Mutating a minibinder against a Hymenobacter immunity protein

Target, a contact-dependent growth inhibition system immunity protein from Hymenobacter: MSFQELYPRLWNFFCAYFPDADFDNLTDEAVVARYKADARASEVDRAVAELDRLLADAAQWETAADDANRYFETPAEMRQWLLMVRKELTGSAPPLT

Starting binder, 91 residues: SRKVKIIVRVGDDDDDDEVRELVDRILEVAEDDELFVLQVVDDGVYVFEVSKDDLERILEEVADDVEVKQLYNKKTGNFLVRLELKKKEGQ

Folding the sequences together gives this model.
């Protein structure tokens, strides 16, 4: 099954927010904060549940990164990126200014 | 070549039917059998992955109606194109 089929909320989030944000020169943390501010809390909760599954599903990581228009040299870098996303979704995000 | 990602950015003042027609025109001129269309977050953004040949056809079809920004990502090798409908007077 594809990344889109297994992780539909993360797929939507990654595709919609990260490539578009490259035109705005946002940090990835700011991108996650933007998504969190836009989405309903229930959608964020479902995205976090998908993210916890994705963290255990490294076969999908290359596709997930490319959908976000990101490249990571090692699986450890991708894991750290996914953990950053999780931290921003579940913790306090800086307000966008 | 690497992928081309087309981002259709929906502005606050854009008419939903006009945006949908723009998206339909893009899909109609693309000849890639495996065109990957990403539908995103409510009315905010549509994302497409297309070939360079399809990008050329798309721009020829829609360029008069849209503002175009381009960005190359050196790390991924992907080419990004953002399209926004041109604002109409009185909108």
């Amino acid at each position: 099954m594809s990344f889109q089929e297994l992780y539909p909320r993360l797929w939507n989030f990654f595709c919609a927010y990260f490539p578009d944000a490259d035109f705005d020169n946002l940090t990835d943390e700011a991108v996650v904060a933007r998504y969190k501010a836009d989405a309903r809390a229930s959608e964020v909760d479902r995205a976090v549940a998908e993210l916890d599954r994705l963290l255990a599903d490294a076969a999908q990581w290359e596709t997930a990164a490319d959908d976000a228009n990101r490249y990571f040299e090692t699986p450890a870098e991708m894991r750290q990126w996914l953990l950053m996303v999780r931290k921003e979704l579940t913790g306090s995000a800086p307000p966008l200014t | 070549s690497r992928k081309v990602k087309i981002i259709v950015r929906v502005g606050d003042d854009d008419d939903d039917d006009e945006v949908r027609e723009l998206v339909d025109r893009i899909l109609e001129v693309a000849e890639d059998d495996e065109l990957f269309v990403l539908q995103v977050v409510d009315d905010g953004v549509y994302v497409f992955e297309v070939s360079k040949d399809d990008l050329e056809r798309i721009l020829e079809e829609v360029a008069d109606d849209v503002e175009v920004k381009q960005l190359y990502n050196k790390k991924t090798g992907n080419f990004l194109v953002r399209l926004e409908l041109k604002k109409k007077e009185g909108q």

The binder lays its strands across a mostly helical site. There the target offers nonpolar surface at W11, C15, A16, P19 and F23, acidic side chains including D20, D24 and D66, and a loop carrying N69, R70 and Y71. All structures and outcomes here come from computation, not from experiment.

Each design mutates the working design, meaning the best so far, and its mutations carry forward only if it improves on that design.

Design 1. Binder K69 rests on target F23, and binder L80 on target P19, D22, F23 and N69. What does K69H/L80Q do? Prediction: The pair is damaging. H69 stays on F23, while Q80 leaves D22 and gains a hydrogen bond to N69. Binder N78 loses its bond to target D66. A polar amide may suit the P19/F23 surface less well than leucine, though neither mutation is tested alone.

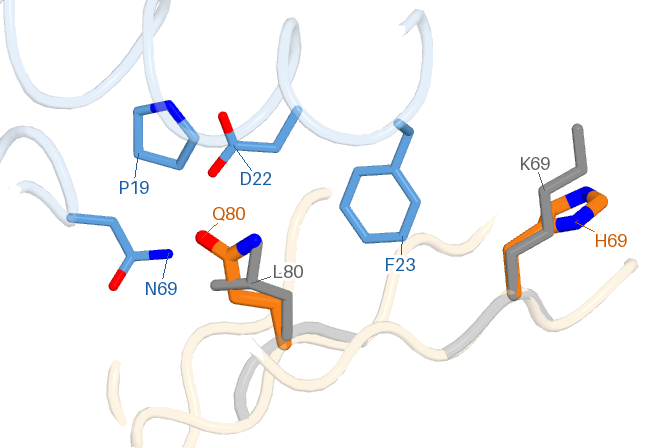
K69H/L80Q with target P19, D22, F23 and N69, showing old side chains in gray, new ones in orange and target residues in blue. These views use one predicted model apiece and draw its polar contacts as dashes; the text counts only contacts that most of the models share.

Design 2. Binder V45, on strand 3, only grazes target A16 and D20. How does V45->L fare? Prediction: It is tolerated, with no clear change, and valine stays. Leucine makes fuller contact with both residues, but that extra packing apparently adds little.

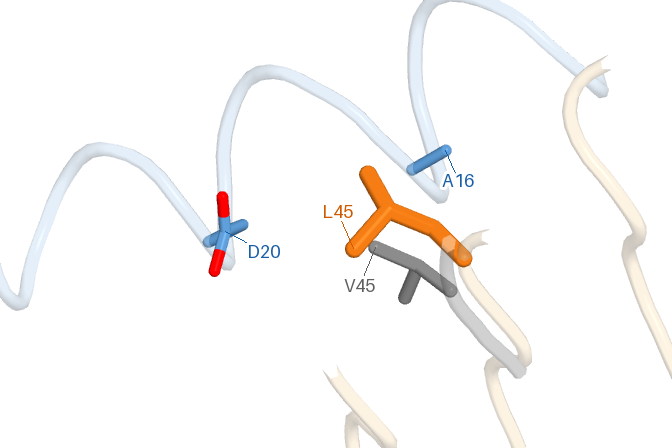
V45->L beside target A16 and D20.

Design 3. Binder N78, on strand 5, hydrogen-bonds to target D66 and N69. What follows from N78->Q? Prediction: This mutation is damaging. Glutamine touches N69 but makes neither bond, and binder L80 loses contact with target P19. One extra methylene probably carries the amide out of position.

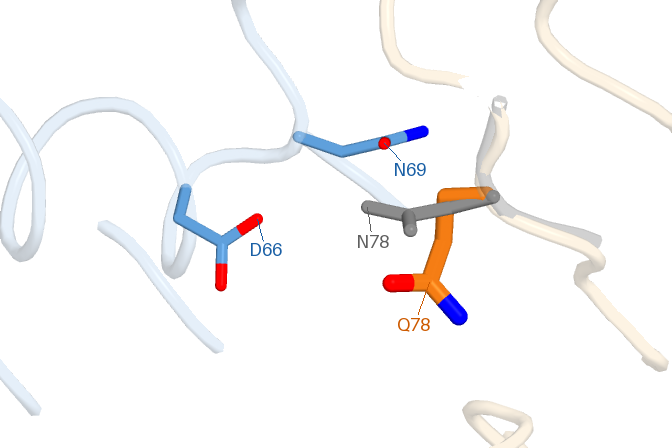
N78->Q beside target D66 and N69.

Design 4. Binder V45 lies just within reach of target A16 and D20. What about V45->A? Prediction: Alanine is tolerated, with no gain to carry forward. It only brushes A16, and binder R9 stops packing against D20. Side-chain size here seems to matter little in this working design.

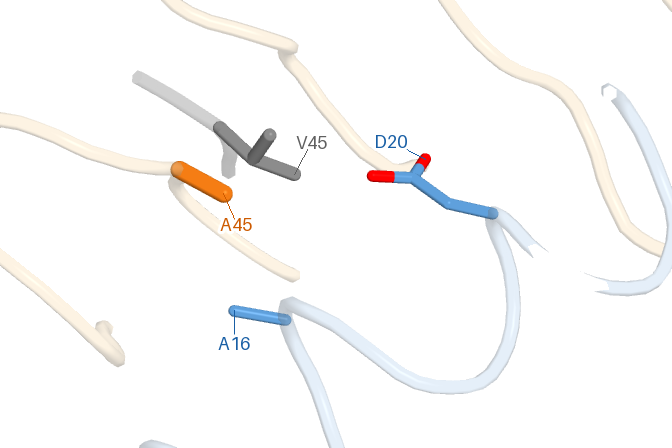
V45->A near target A16 and D20.

Design 5. Binder R9 forms a salt bridge with target D20 and lies near the like-charged target R34. Binder R82 pairs with target D20 and D24 and leans on F23. What does R9V/R82V do? Prediction: It is severely damaging. The binder cannot be placed reliably, so its new contacts are unknown. Removing both positive charges from this acidic patch is the likely cause, but each arginine's share is unresolved.

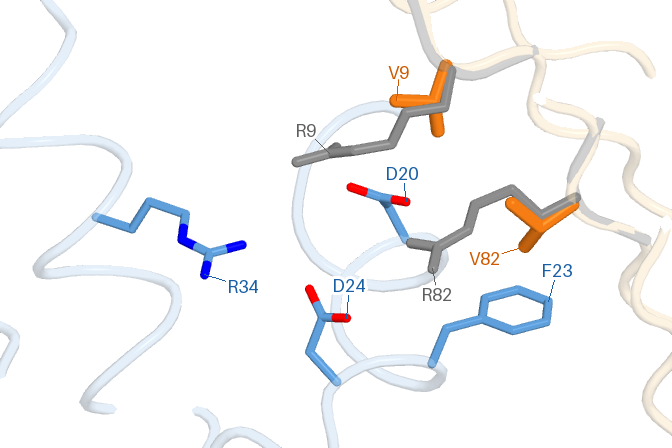
R9V/R82V, overlaid on the earlier design's pose, with target D20, F23, D24 and R34.

Design 6. Binder N78 bonds to target D66 and N69, while binder L80 covers target P19, D22, F23 and N69. How does N78Q/L80A fare? Prediction: The combination is severely damaging, and no dependable arrangement of the complex emerges. Since N78->Q alone costs less, trimming the leucine probably adds harm by removing nonpolar packing.

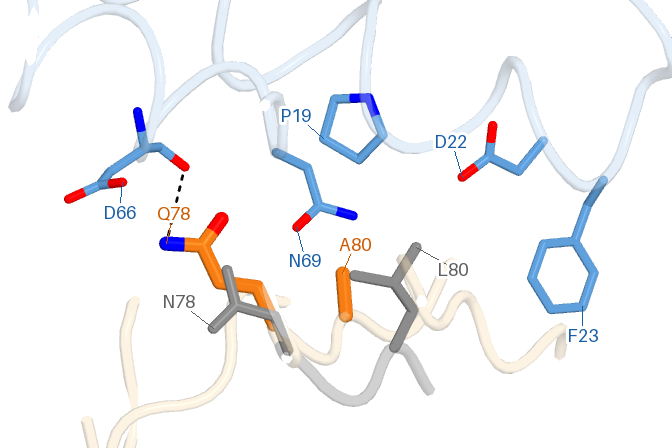
N78Q/L80A with target P19, D22, F23, D66 and N69.

Design 7. Binder K69, on strand 4, lies against target F23. What comes of K69->Q? Prediction: The mutation is advantageous and joins the working design. Glutamine touches the same ring, so the contacts do not explain the gain. A neutral side chain may simply sit more comfortably there.

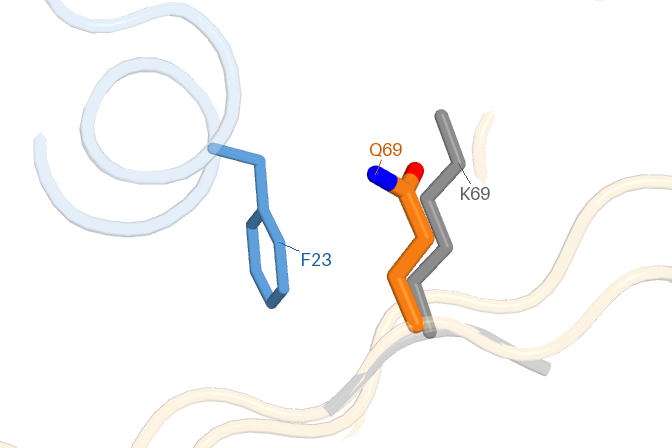
K69->Q beside target F23.

Design 8. Binder V40, on strand 2, skims target N12, A16 and Y17, while binder D43, in a loop, has no lasting target contact. What does V40D/D43N do? Prediction: Together they are advantageous, and both enter the working design alongside Q69. D40 hydrogen-bonds to N12 and rests on A16. N43 bonds to the A16 backbone and lies against Y17. These new polar links plausibly secure this edge of the interface, though neither mutation can be credited separately.

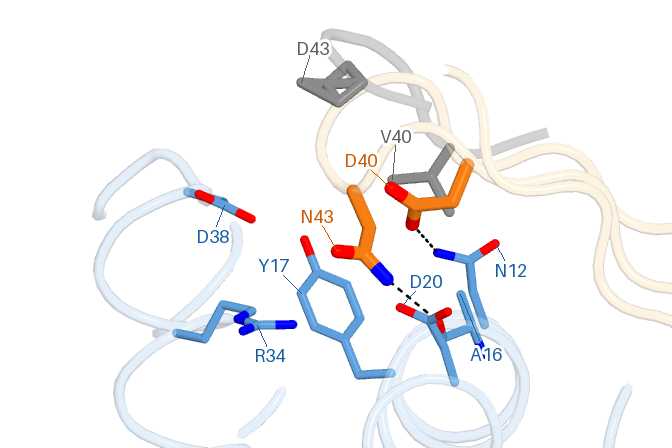
V40D/D43N with target N12, A16, Y17, D20, R34 and D38.

Design 9. Binder N78 links target D66 and N69 through hydrogen bonds. What happens with N78->K? Prediction: Lysine is severely damaging. It forms a salt bridge with D66, but the bond to N69 goes, as does binder K3's bridge to D66. Binder D40 also leaves target N12 and A16. As with glutamine, the longer side chain seems unable to reproduce asparagine's fit, even with a complementary charge.

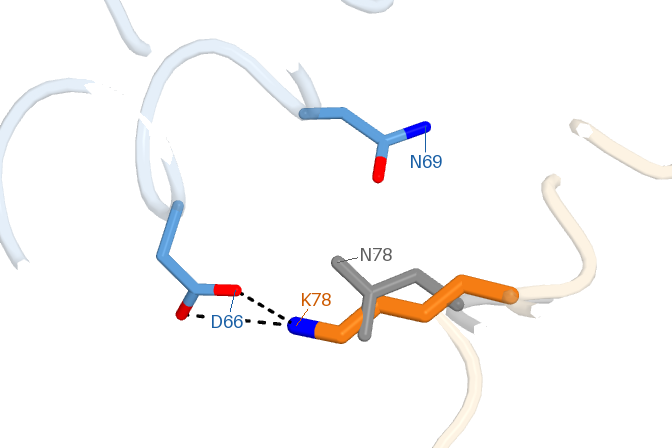
N78->K beside target D66 and N69.

Design 10. Binder T76, in a loop, sits against target N69, R70 and Y71 and hydrogen-bonds to N69. How does T76->L fare? Prediction: It is highly damaging. Leucine touches all three residues but has no hydroxyl for the bond. Binder K3, I7 and F36 lose contacts with target D66, F23 and W11 respectively, suggesting that the bulkier residue shifts the whole binder.

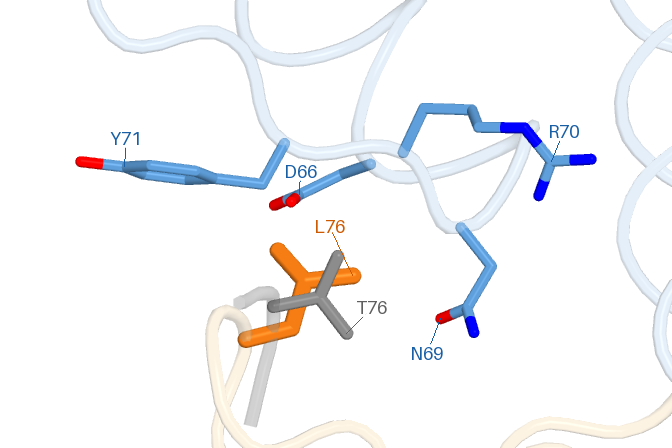
T76->L with target D66, N69, R70 and Y71.

Design 11. Binder L38, on strand 2, nestles among target W11, N12, C15 and A16. What does L38->D do? Prediction: The change is severely damaging. The aspartate only skims target N12, A16 and Y17, and binder D40 and N43 lose their hydrogen bonds to the target. A short, charged side chain is probably costly to bury against this largely nonpolar patch.

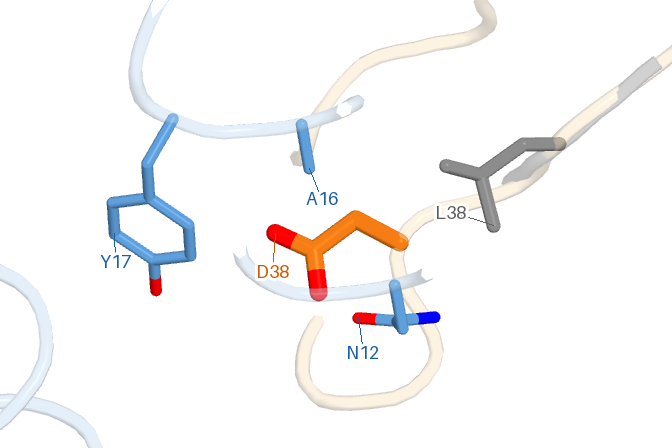
L38->D with target N12, A16 and Y17, the old binder overlaid on the new pose.

Design 12. Binder V45 now rests on target A16, while binder K52, in helix 2, has no steady target contact. What follows from V45I/K52E? Prediction: This pair is highly damaging. I45 grazes target A16 and D20, and E52 finds no lasting partner on the target. Binder N43 gains a bond to target Y17, but binder L38 and D40 leave A16, and D40 loses its bond to target N12. Position 45 accepts leucine and alanine in the starting design, so the charge reversal may contribute, but the surroundings have since changed and the cause remains open.

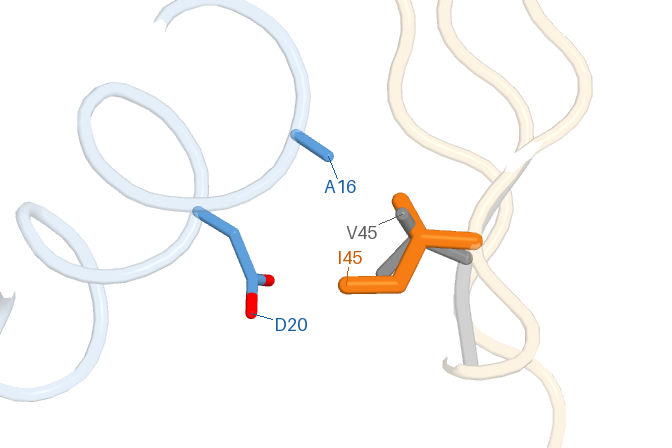
V45->I near target A16 and D20.

Design 13. Binder L35 occupies a loop and makes no persistent contact with the target. What about L35->D? Prediction: It is damaging. Aspartate makes no steady contact either. Binder R9 gains a salt bridge to target D24, while binder D40 loses its bond to target N12 and binder V45 leaves target A16. The effect is presumably indirect, as no contact at position 35 explains it.

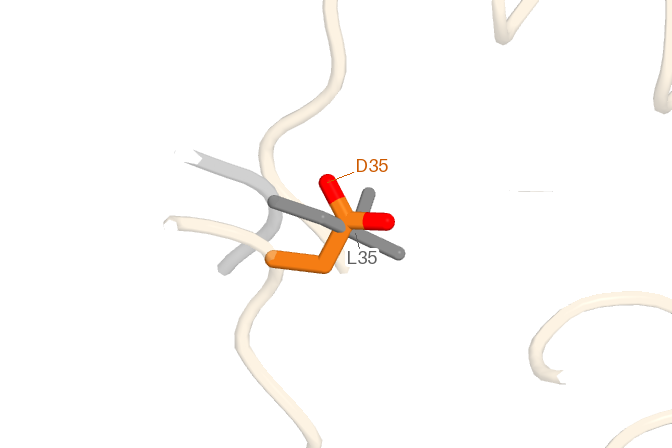
L35->D, with no target residue near enough to draw.

Design 14. Binder L38 contacts target W11, N12, C15 and A16 from within a strand. What comes of L38->P? Prediction: Proline is severely damaging. It scarcely reaches W11 and N12, and the target hydrogen bonds of binder D40 and N43 disappear. As with aspartate, lost leucine packing is a likely cause, and proline may also distort the strand.

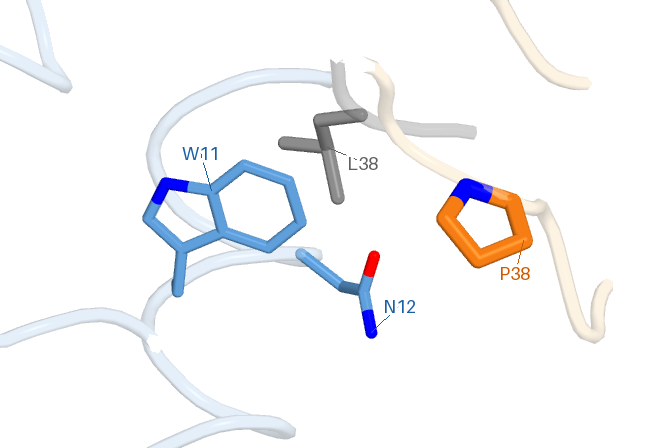
L38->P with target W11 and N12, the old binder overlaid on the new pose.

Design 15. Binder E49 lies near the like-charged target D67. Binder T76 bonds to target N69 and also touches R70 and Y71. How does E49F/T76L fare? Prediction: The combination is highly damaging. F49 just brushes target C15, and L76 keeps the loop contacts without the hydrogen bond. Binder K3 again loses target D66. T76->L alone could account for the result, so the value of removing the charge at position 49 stays unknown.

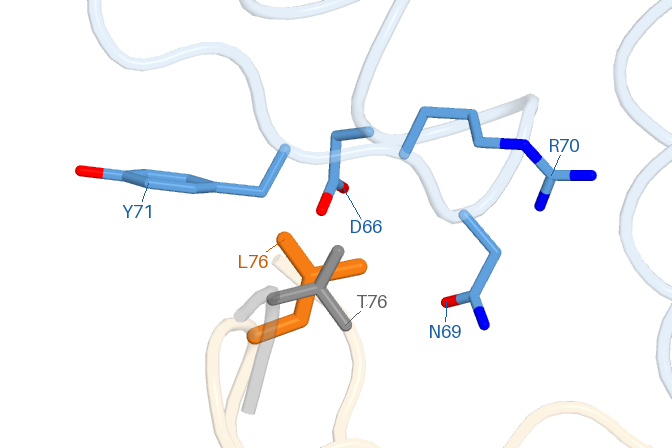
T76->L beside target D66, N69, R70 and Y71.

Design 16. In a binder loop, V41 has no steady target contact and D42 lightly touches target Y17 and D38. What does V41P/D42E do? Prediction: The pair is damaging. Neither new residue holds a target contact, and binder N43 loses target A16 and Y17 while binder D40 comes off A16. A reshaped loop, perhaps owing to proline, may misplace these neighbours, though the two mutations are not separated.

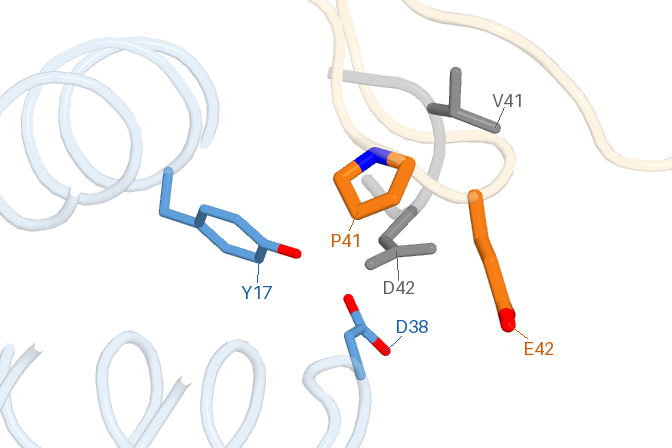
V41P/D42E with target Y17 and D38.

The best overall is design 8, which carries V40D/D43N/K69Q. Together these mutations are predicted to be strongly advantageous over the start, and the interface is modelled with confidence.

Final binder: SRKVKIIVRVGDDDDDDEVRELVDRILEVAEDDELFVLQDVDNGVYVFEVSKDDLERILEEVADDVEVQQLYNKKTGNFLVRLELKKKEGQ

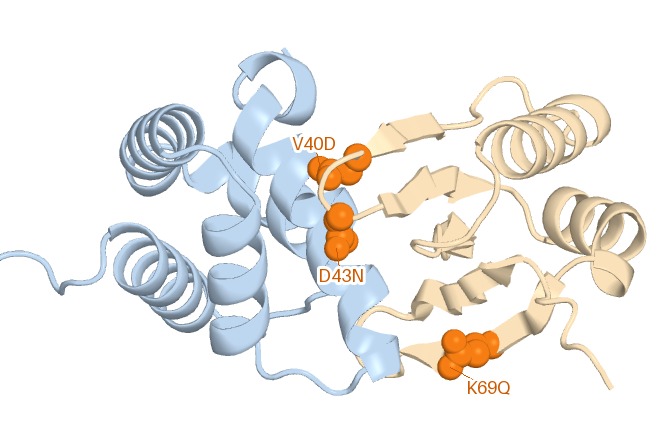
The whole final complex, with the target pale blue, the binder pale orange and the V40D/D43N/K69Q side chains as orange spheres.

For this target, the predictions favor nonpolar packing bordered by well-placed polar groups. Binder F36 and L38 supply hydrophobic side chains for target W11 and C15, while binder I7 and L80 cover target P19 and F23. Binder L71 and Q69 also meet F23, with glutamine preferred to lysine at position 69. Binder R9 and R82, tested only together, supply positive charge for the target's D20/D24 patch.

Short hydrogen-bonding side chains are favored on either side: binder T76 and N78 at target N69, with N78 also reaching D66, and the binder D40/N43 pair at target N12 and the A16 backbone. Binder position 45 accepts alanine or leucine in the starting design, without benefit.

The predictions argue against aspartate or proline at binder position 38, longer side chains at 78, leucine at 76, and removing both arginines. Mutation pairs also suggest keeping leucine at 80. Finally, binder loop positions 35, 41 and 42 deserve care, since mutations with little target contact of their own can still disturb the modelled interface.